# Redesigning a three-helix binder against a histidine kinase from Actinomycetota, swap by swap

The target is a histidine kinase from Actinomycetota, and the chain used here may be only one domain of it. Histidine kinases are best known as bacterial signalling proteins that pass phosphate groups along. The binder is a small protein of three helices.

Target sequence: MSSSPAVSVLVVDDQRPFRLAVRAVLRRAAGFVLAGEAETGEDALTAAARLRPDLVLMDVNLPGINGVVAGSRIQQDAPGTVVVLCSTYVRTDLPAAVADSGLDYLCKEDLAPSVLRDIWRRHGPDGPPDAPAPAPAPA

Starting binder sequence: MDVEDLKAFLIINYLLFKDFINKFKKLEKKEGGSLSKLSKKDAKVLRRFKKRFEKYEGEIMKIADKKYKKMAKKMRKEVKKAVKKYLN

Here is the predicted structure of the unmutated complex.
Amino acid sequence: MSSSPAVSVLVVDDQRPFRLAVRAVLRRAAGFVLAGEAETGEDALTAAARLRPDLVLMDVNLPGINGVVAGSRIQQDAPGTVVVLCSTYVRTDLPAAVADSGLDYLCKEDLAPSVLRDIWRRHGPDGPPDAPAPAPAPA
Amino acid sequence: MDVEDLKAFLIINYLLFKDFINKFKKLEKKEGGSLSKLSKKDAKVLRRFKKRFEKYEGEIMKIADKKYKKMAKKMRKEVKKAVKKYLN
């Protein structure tokens, strides 16, 4: 167990508050480390290629190419990378492109150490291939 | 939620809530007055912050660390103010 490498996380958001929130969560989530940050969809593609993160937390609304396009491209280029789209809006209020992407979705305010562990358990290398979306449904 | 989840919840929701509200404060300053009402989507977001904070408020206030307790009290005040201003 202690021999397993940490899960590397790339956070992509043009807004600093979510990037700070992710840093705070990662400090409390054993087994997860911040690999890097990006502020645009284009920078996310570059960062993902360079850093090869295990997990990408990708804001839907990015300047340049949007998070759906960038996230889909990252997953195409690295199928083992888990990409989770993030927003403050509930999934049903987002454009159909989010649902059509096949990427997982997380409301930003739901991010927590236990949520990260649940996402990785379902979608990481040992997870079932047909697991449901990692984002928790509203209670 | 365990204590580490509660601490993360408070930090995340405080930061995201402040950023969310700051958007409307900037619009009000630029427009020279209070917004008459939020969009339907933004009202949903504000109600969600309120509902989620109230759900865990009791547990959060029991956190012994002064830093988190102070942050929770400030968030409670600011959420109440925003609900009164934008949802009523």
């Amino acid at each position: 167990m202690s021999s397993s490498p940490a899960v590397s996380v790339l956070v992509v958001d043009d807004q600093r508050p979510f990037r700070l929130a992710v840093r705070a969560v990662l400090r409390r989530a054993a087994g997860f480390v911040l690999a890097g940050e990006a502020e645009t969809g284009e920078d996310a593609l570059t960062a993902a290629a360079r850093l090869r993160p295990d997990l990408v937390l990708m804001d839907v609304n990015l300047p340049g190419i949007n998070g759906v396009v960038a996230g889909s491209r990252i997953q195409q280029d690295a199928p083992g990378t888990v990409v989770v789209l993030c927003s403050t809006y509930v999934r049903t209020d987002l454009p159909a492109a989010v649902a059509d992407s096949g990427l997982d979705y997380l409301c930003k305010e739901d991010l927590a150490p236990s949520v990260l562990r649940d996402i990785w358990r379902r979608h990481g290398p040992d997870g079932p291939p047909d697991a449901p979306a990692p984002a928790p449904a509203p209670a | 939620m365990d204590v580490e989840d509660l601490k993360a919840f408070l930090i995340i929701n405080y930061l995201l809530f402040k950023d969310f509200i700051n958007k409307f404060k900037k619009l009000e300053k630029k427009e020279g007055g209070s917004l008459s009402k939020l969009s339907k989507k933004d009202a949903k977001v504000l109600r969600r912050f309120k509902k989620r904070f109230e759900k865990y408020e009791g547990e959060i206030m029991k956190i012994a660390d002064k830093k988190y307790k102070k942050m929770a009290k400030k968030m409670r005040k600011e959420v109440k103010k925003a609900v009164k201003k934008y949802l009523n």

The site on the target is mixed. A greasy patch is formed by F18, L20, A21, A24 and V25, with P17 at its edge. Around it are charged residues of both signs: R28, K108 and R117 are positive, while D93, E109 and D110 are negative. The loop residues T88, Y89 and V90 line one side, and P113 and S114 sit on another.

In the starting model, the binder's helix 1 lies along the greasy patch, with L15 and L16 against it and E4 and D5 near R28 and S114. Helix 2 faces the target's Y89, D93, E109 and D110, mostly with lysines and arginines. Helix 3 adds one contact, an H-bond from Y68 to the target's R28.

All the effects below are read from computer-predicted structures and their modelled interfaces, not from experiments. Each step is compared with the best design so far, which changes only when I say a swap was kept.

## Step 1: D5→E + R52→K

Predicted binding change for D5→E + R52→K: an increase. Both swaps were kept.

Position 5 is on helix 1. D5 had H-bonded to the target's S114, through both its side chain and its backbone. E5 kept those bonds, rested against P113 and added a salt bridge with the target's R117. On helix 2, K52 kept R52's H-bond to the backbone of E109 and its salt bridge with D110, but no longer packed on E109. The binder's R48 lost its packing on E109 too.

Glutamate is longer than aspartate with the same charge, which probably helped it reach R117. Since the swaps were made together, the gain can't be assigned to either one.

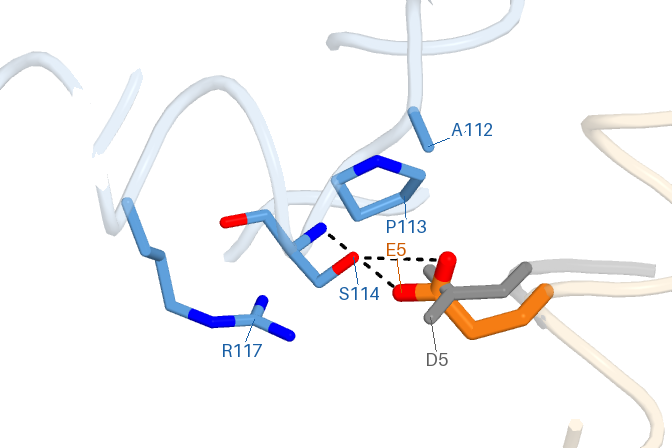
The old side chain is gray, the new one from D5→E is orange, and the target's A112, P113, S114 and R117 are blue. In every panel, a dashed line is a polar contact in that particular model; only those that persist from model to model count as bonds in the text.

## Step 2: E4→K

I scored the E4→K variant next, and the computed verdict was detrimental. The swap was dropped.

E4 sits near the start of helix 1, where it formed a salt bridge with the target's R28. K4 had almost no contact with that residue. The likely reason is charge: lysine and arginine are both positive, so an attraction was replaced by a repulsion.

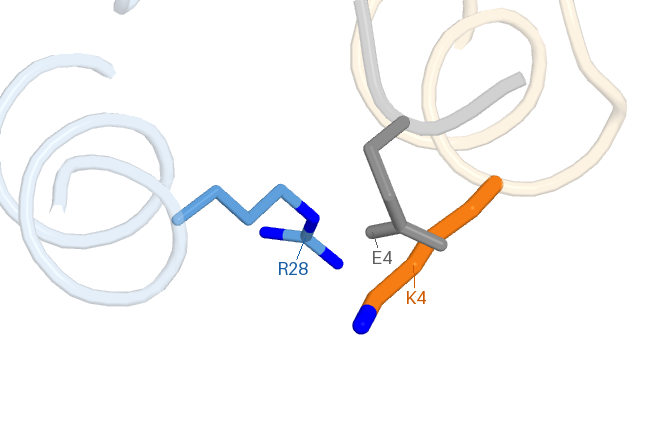
Close-up of E4→K beside the target's R28.

## Step 3: L15→M + V45→I

L15→M + V45→I appeared strongly detrimental to predicted binding, so neither swap was carried forward.

L15, on helix 1, had been packed against the target's L20 and A21. V45, on helix 2, had been against T88 and Y89. With both changed, the model no longer placed the binder on the target with any confidence, so there are no new contacts to compare.

Both replacements are still nonpolar, so lost greasiness is an unlikely cause. A poorer fit of size or shape is more plausible, but this pair can't show which position was responsible.

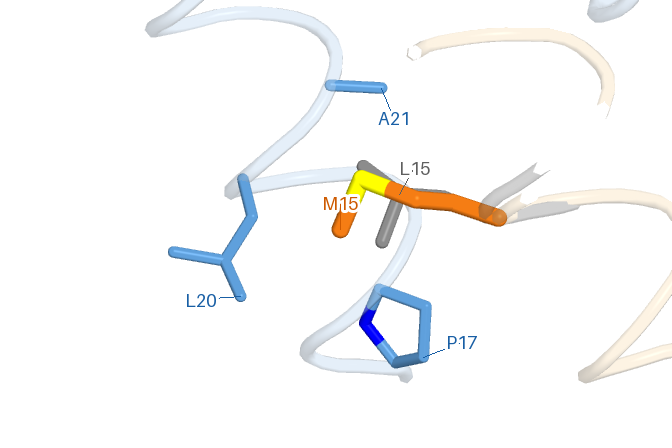
Close-up of L15→M with the target's P17, L20 and A21.

## Step 4: K23→R

Here the binder was changed by K23→R, and what followed for predicted binding was no real net effect. The best design so far kept its lysine.

K23 is toward the end of helix 1 and H-bonded to the target's Y89. R23 made the same bond. Elsewhere, the binder's R48 regained its packing on E109, without a visible benefit to the ranking. Lysine and arginine are both long and positive, which probably explains why they were interchangeable here.

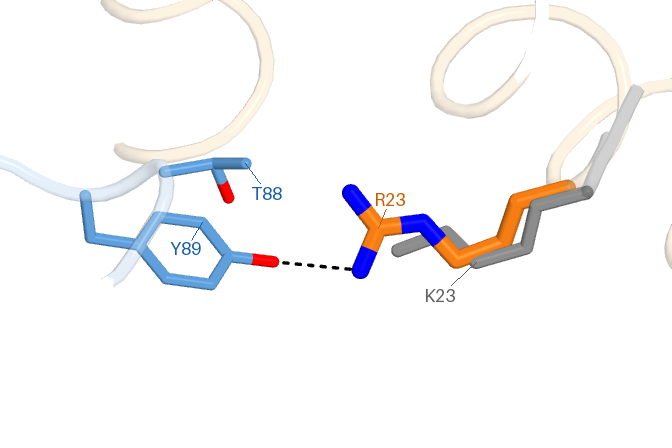
Close-up of K23→R with the target's T88 and Y89.

## Step 5: E4→W + K41→L

Predicted binding change for E4→W + K41→L: a decrease. Both swaps were dropped.

At position 4, the salt bridge with the target's R28 gave way to tryptophan simply lying against that arginine. At position 41 on helix 2, leucine touched the same target residues as lysine had, Y89 and D93. The damage also spread to the neighbouring E5, which lost its packing on P113 and its H-bonds to S114.

A bulky, uncharged tryptophan may have disturbed this polar corner, though the pair alone doesn't prove that position 4 was at fault.

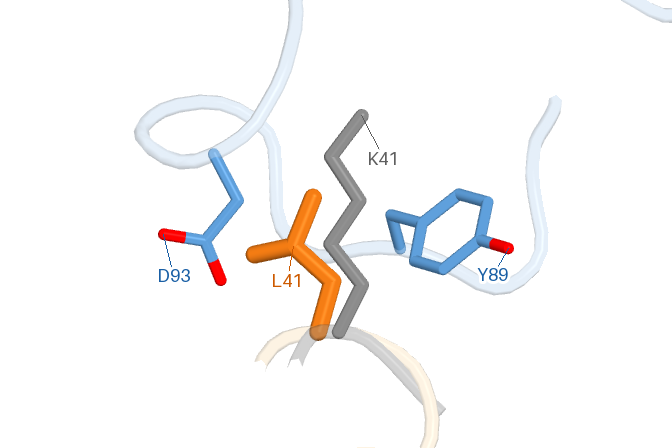
Close-up of K41→L with the target's Y89 and D93.

## Step 6: D42→E

I scored D42→E, and the predicted verdict was detrimental. Aspartate stayed.

D42 is on helix 2, where it H-bonded to the target's Y89. E42 lost that bond and made only marginal contact with the tyrosine. The charge was unchanged, so the extra length of glutamate is the likely problem. The same swap in kind had been part of a successful pair at position 5, so the right length depends on the spot.

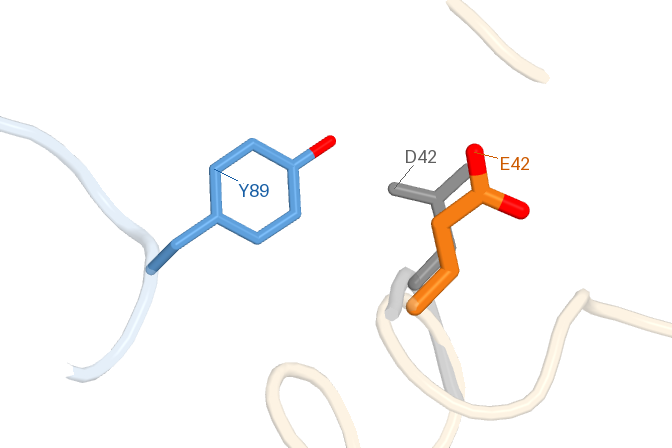
Close-up of D42→E beside the target's Y89.

## Step 7: K41→D

K41→D appeared strongly detrimental to modelled binding, and it was not kept.

K41 had packed on the target's Y89 and D93. D41 still rested on Y89, but its negative charge now sat close to D93, which is negative as well. Repulsion between the two is the natural inference.

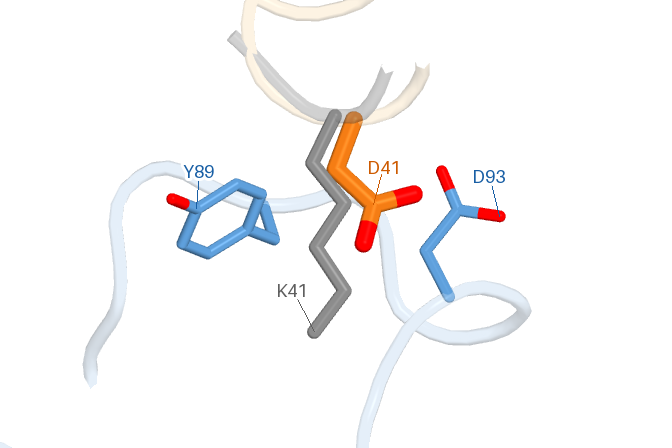
Close-up of K41→D with the target's Y89 and D93.

## Step 8: L16→Y + V45→N

The binder was changed by L16→Y + V45→N, and what followed was a large predicted impairment. Neither swap was carried forward.

L16, on helix 1, had packed on the target's P17, F18, K108 and E109. V45 had packed on T88 and Y89. Once again the model lost any trustworthy placement of the binder, so the new side chains can't be credited with contacts.

Tyrosine is much bulkier than leucine, and asparagine is polar where valine is greasy. Either change could plausibly upset a packed interface, and this pair doesn't separate them.

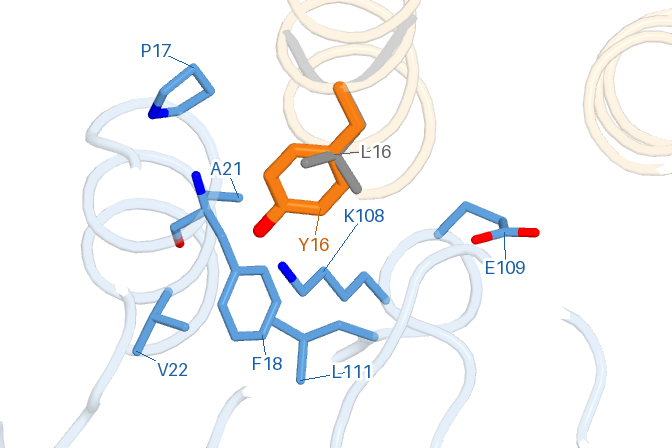
Close-up of L16→Y, with the variant laid onto the earlier design's pose, and the target's P17, F18, A21, V22, K108, E109 and L111.

## Step 9: V45→L

Predicted binding change for V45→L: a large decrease. Valine was kept.

This swap tested position 45 by itself. V45 had packed on the target's T88 and Y89, whereas L45 reached only T88. Two other binder residues on helix 2 also lost contacts with E109: F49 its packing, and K52 its H-bond to the backbone.

Leucine is as nonpolar as valine but larger, so the spot is probably too tight for the extra bulk. That would also fit the poor result of the pair containing V45→I.

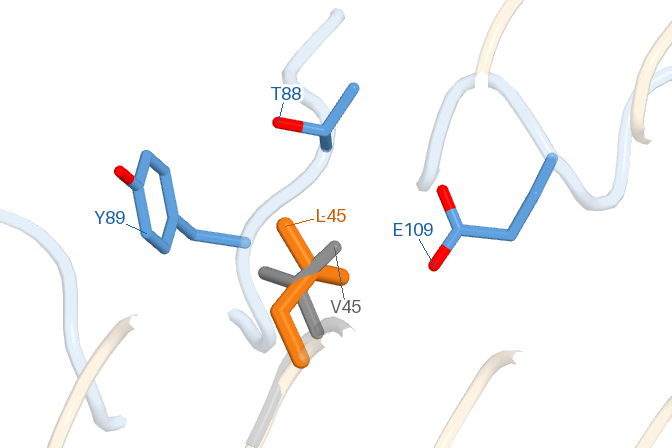
Close-up of V45→L with the target's T88, Y89 and E109.

## Step 10: K41→L

I scored K41→L on its own, and the computed verdict was inconsequential. The best design so far kept K41.

Leucine packed on the target's Y89 and D93, just as lysine had. Losing the positive charge therefore seems tolerable here, while the earlier aspartate, with its negative charge, was not. The result also suggests that E4→W caused most of the harm when these two swaps were made together.

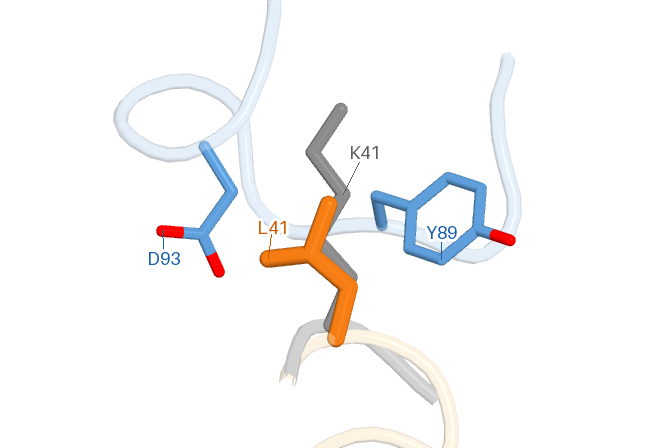
Close-up of K41→L alone, with the target's Y89 and D93.

## Step 11: F49→Y

F49→Y appeared beneficial to predicted binding, and it was kept.

F49 is on helix 2 and had packed on the target's E109. Y49 did the same, so the listed contacts don't account for the gain. Tyrosine keeps the aromatic ring and adds a polar hydroxyl, which may be more at ease beside a charged glutamate.

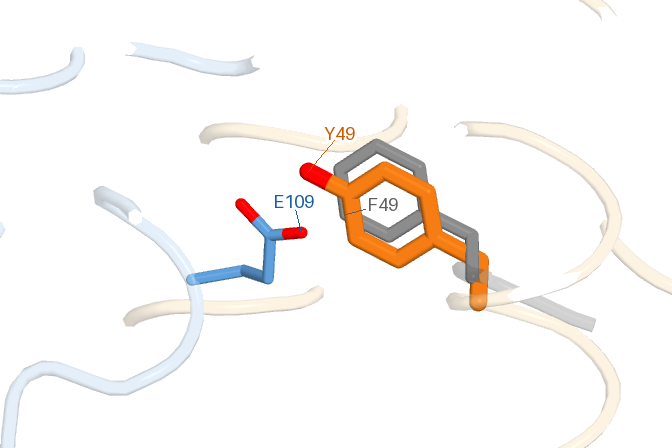
Close-up of F49→Y beside the target's E109.

## Step 12: I12→V

The binder was changed by I12→V, and what followed for modelled binding was an enhancement. The swap was kept, joining D5→E, R52→K and F49→Y.

I12, on helix 1, had packed on the target's A21, V25, E109 and L111. The smaller V12 touched only A21 and E109. Fewer contacts would not normally suggest a better binder, so the contacts don't explain this result. An easier fit for the smaller side chain is possible, but no more than that.

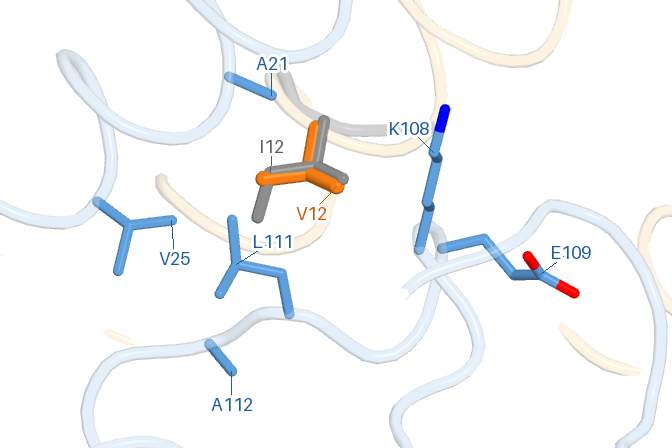
Close-up of I12→V with the target's A21, V25, K108, E109, L111 and A112.

## Step 13: D19→Q

Predicted binding change for D19→Q: none to speak of. The swap was not carried forward.

D19, on helix 1, had packed on the target's P17. Q19 kept that contact and added an H-bond to the target's Q15. The new bond brought no visible advantage. Losing the negative charge did no visible harm either, perhaps because P17 is uncharged.

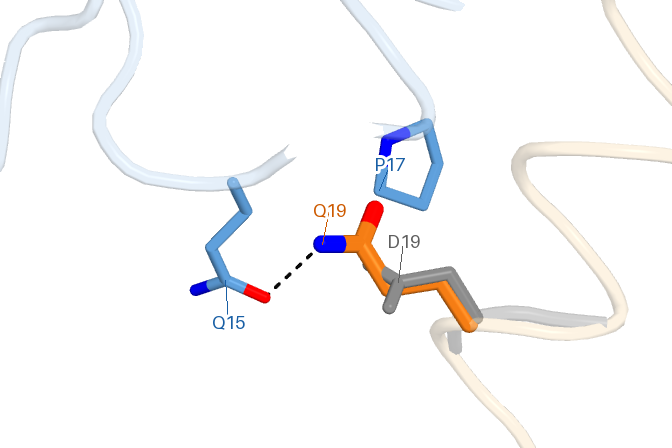
Close-up of D19→Q with the target's Q15 and P17.

## Step 14: K7→E + I21→V

I scored K7→E + I21→V, and the predicted verdict was inconsequential. Neither swap was kept.

K7, on helix 1, had hardly met the target's R28, while E7 packed on it and formed a salt bridge. I21 had no steady contact with the target, and neither did V21. Meanwhile, the binder's E5 lost its packing on P113.

R28 already had a negative partner in E4, so a second one may have added little.

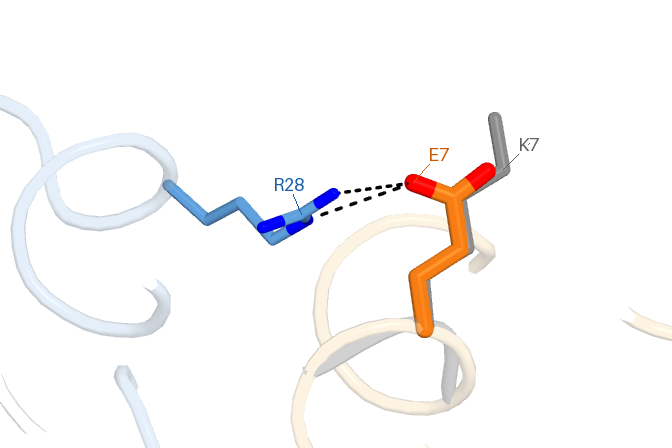
Close-up of K7→E beside the target's R28.

## Step 15: D19→Q + K41→L

D19→Q + K41→L appeared inconsequential for predicted binding, and the best design so far stood.

Q19 again packed on the target's P17 and H-bonded to Q15. L41 again packed on Y89 and D93 in place of lysine. Each swap had been neutral alone, and they were neutral together, which suggests that neither position depends on its original charge.

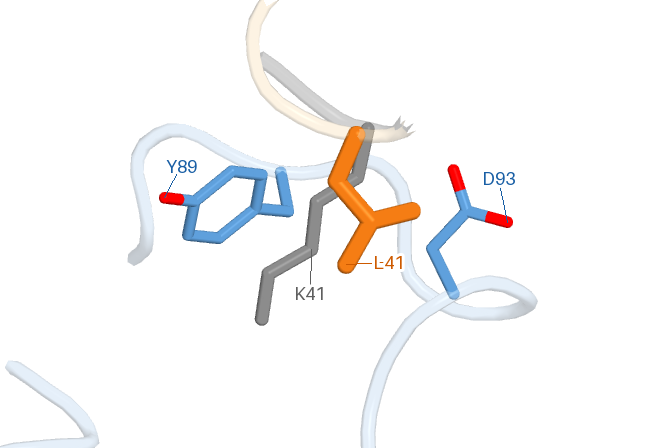
Close-up of K41→L, from the pair with D19→Q, and the target's Y89 and D93.

## Step 16: E4→D

The binder was changed by E4→D, and what followed was no clear net effect on predicted binding. E4 stayed.

The shorter D4 lost the salt bridge and had very little contact with the target's R28, yet the ranking held. The salt bridge itself therefore seems less important than it looked. Aspartate still has a negative charge, which may be enough near an arginine, whereas the lysine tried earlier had the opposite sign.

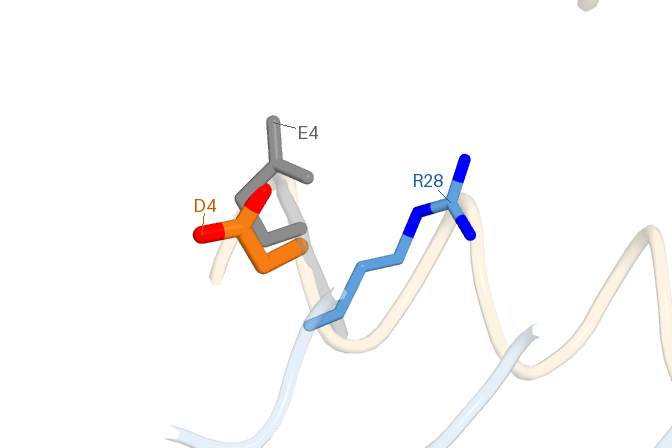
Close-up of E4→D beside the target's R28.

## The final design and what this target wants

The best design overall was the one reached at step 12, carrying D5→E, I12→V, F49→Y and R52→K. It was predicted to be far better than the start, with a confidently modelled interface.

Final binder sequence: MDVEELKAFLIVNYLLFKDFINKFKKLEKKEGGSLSKLSKKDAKVLRRYKKKFEKYEGEIMKIADKKYKKMAKKMRKEVKKAVKKYLN

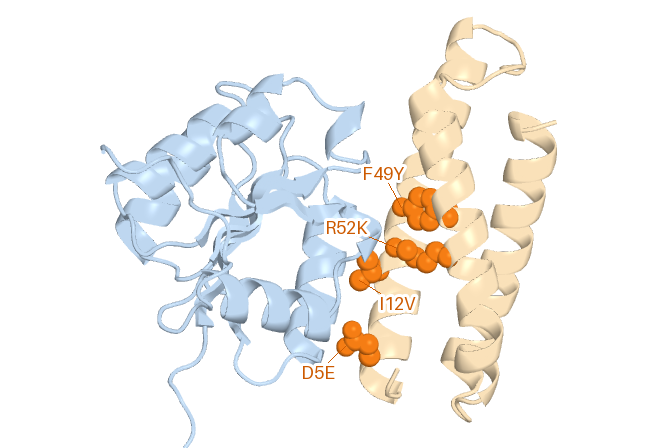
The whole final complex, with the target pale blue, the binder pale orange, and the side chains that differ from the start shown as orange spheres.

The predictions favor a greasy, closely fitted core. Position 45 needs a compact nonpolar side chain: valine held its place, and all three replacements came with large predicted losses, although only leucine was tested alone. L15 and L16 are best left as leucines for now, with the caution that each was changed only alongside V45. At position 12, valine was preferred to isoleucine.

Around that core, charge matters. Near the target's R28, position 4 should stay acidic, with either glutamate or aspartate, and lysine is best avoided. Tryptophan also looks unwise there. Near D93, position 41 accepts lysine or leucine but not aspartate. Position 23 works with either lysine or arginine, and position 19 with aspartate or glutamine.

Length matters where H-bonds are made. Aspartate suits position 42, facing Y89. Glutamate at position 5, facing S114 and R117, and lysine at position 52, facing E109 and D110, are favored as a pair, since they were never tested apart. Tyrosine is favored at position 49, beside E109.

The broader lesson is that adding contacts was not a reliable guide. New bonds at positions 7 and 19 brought no predicted gain, while a smaller side chain at position 12 did. In this model, keeping the core snug and avoiding like charges counted for more.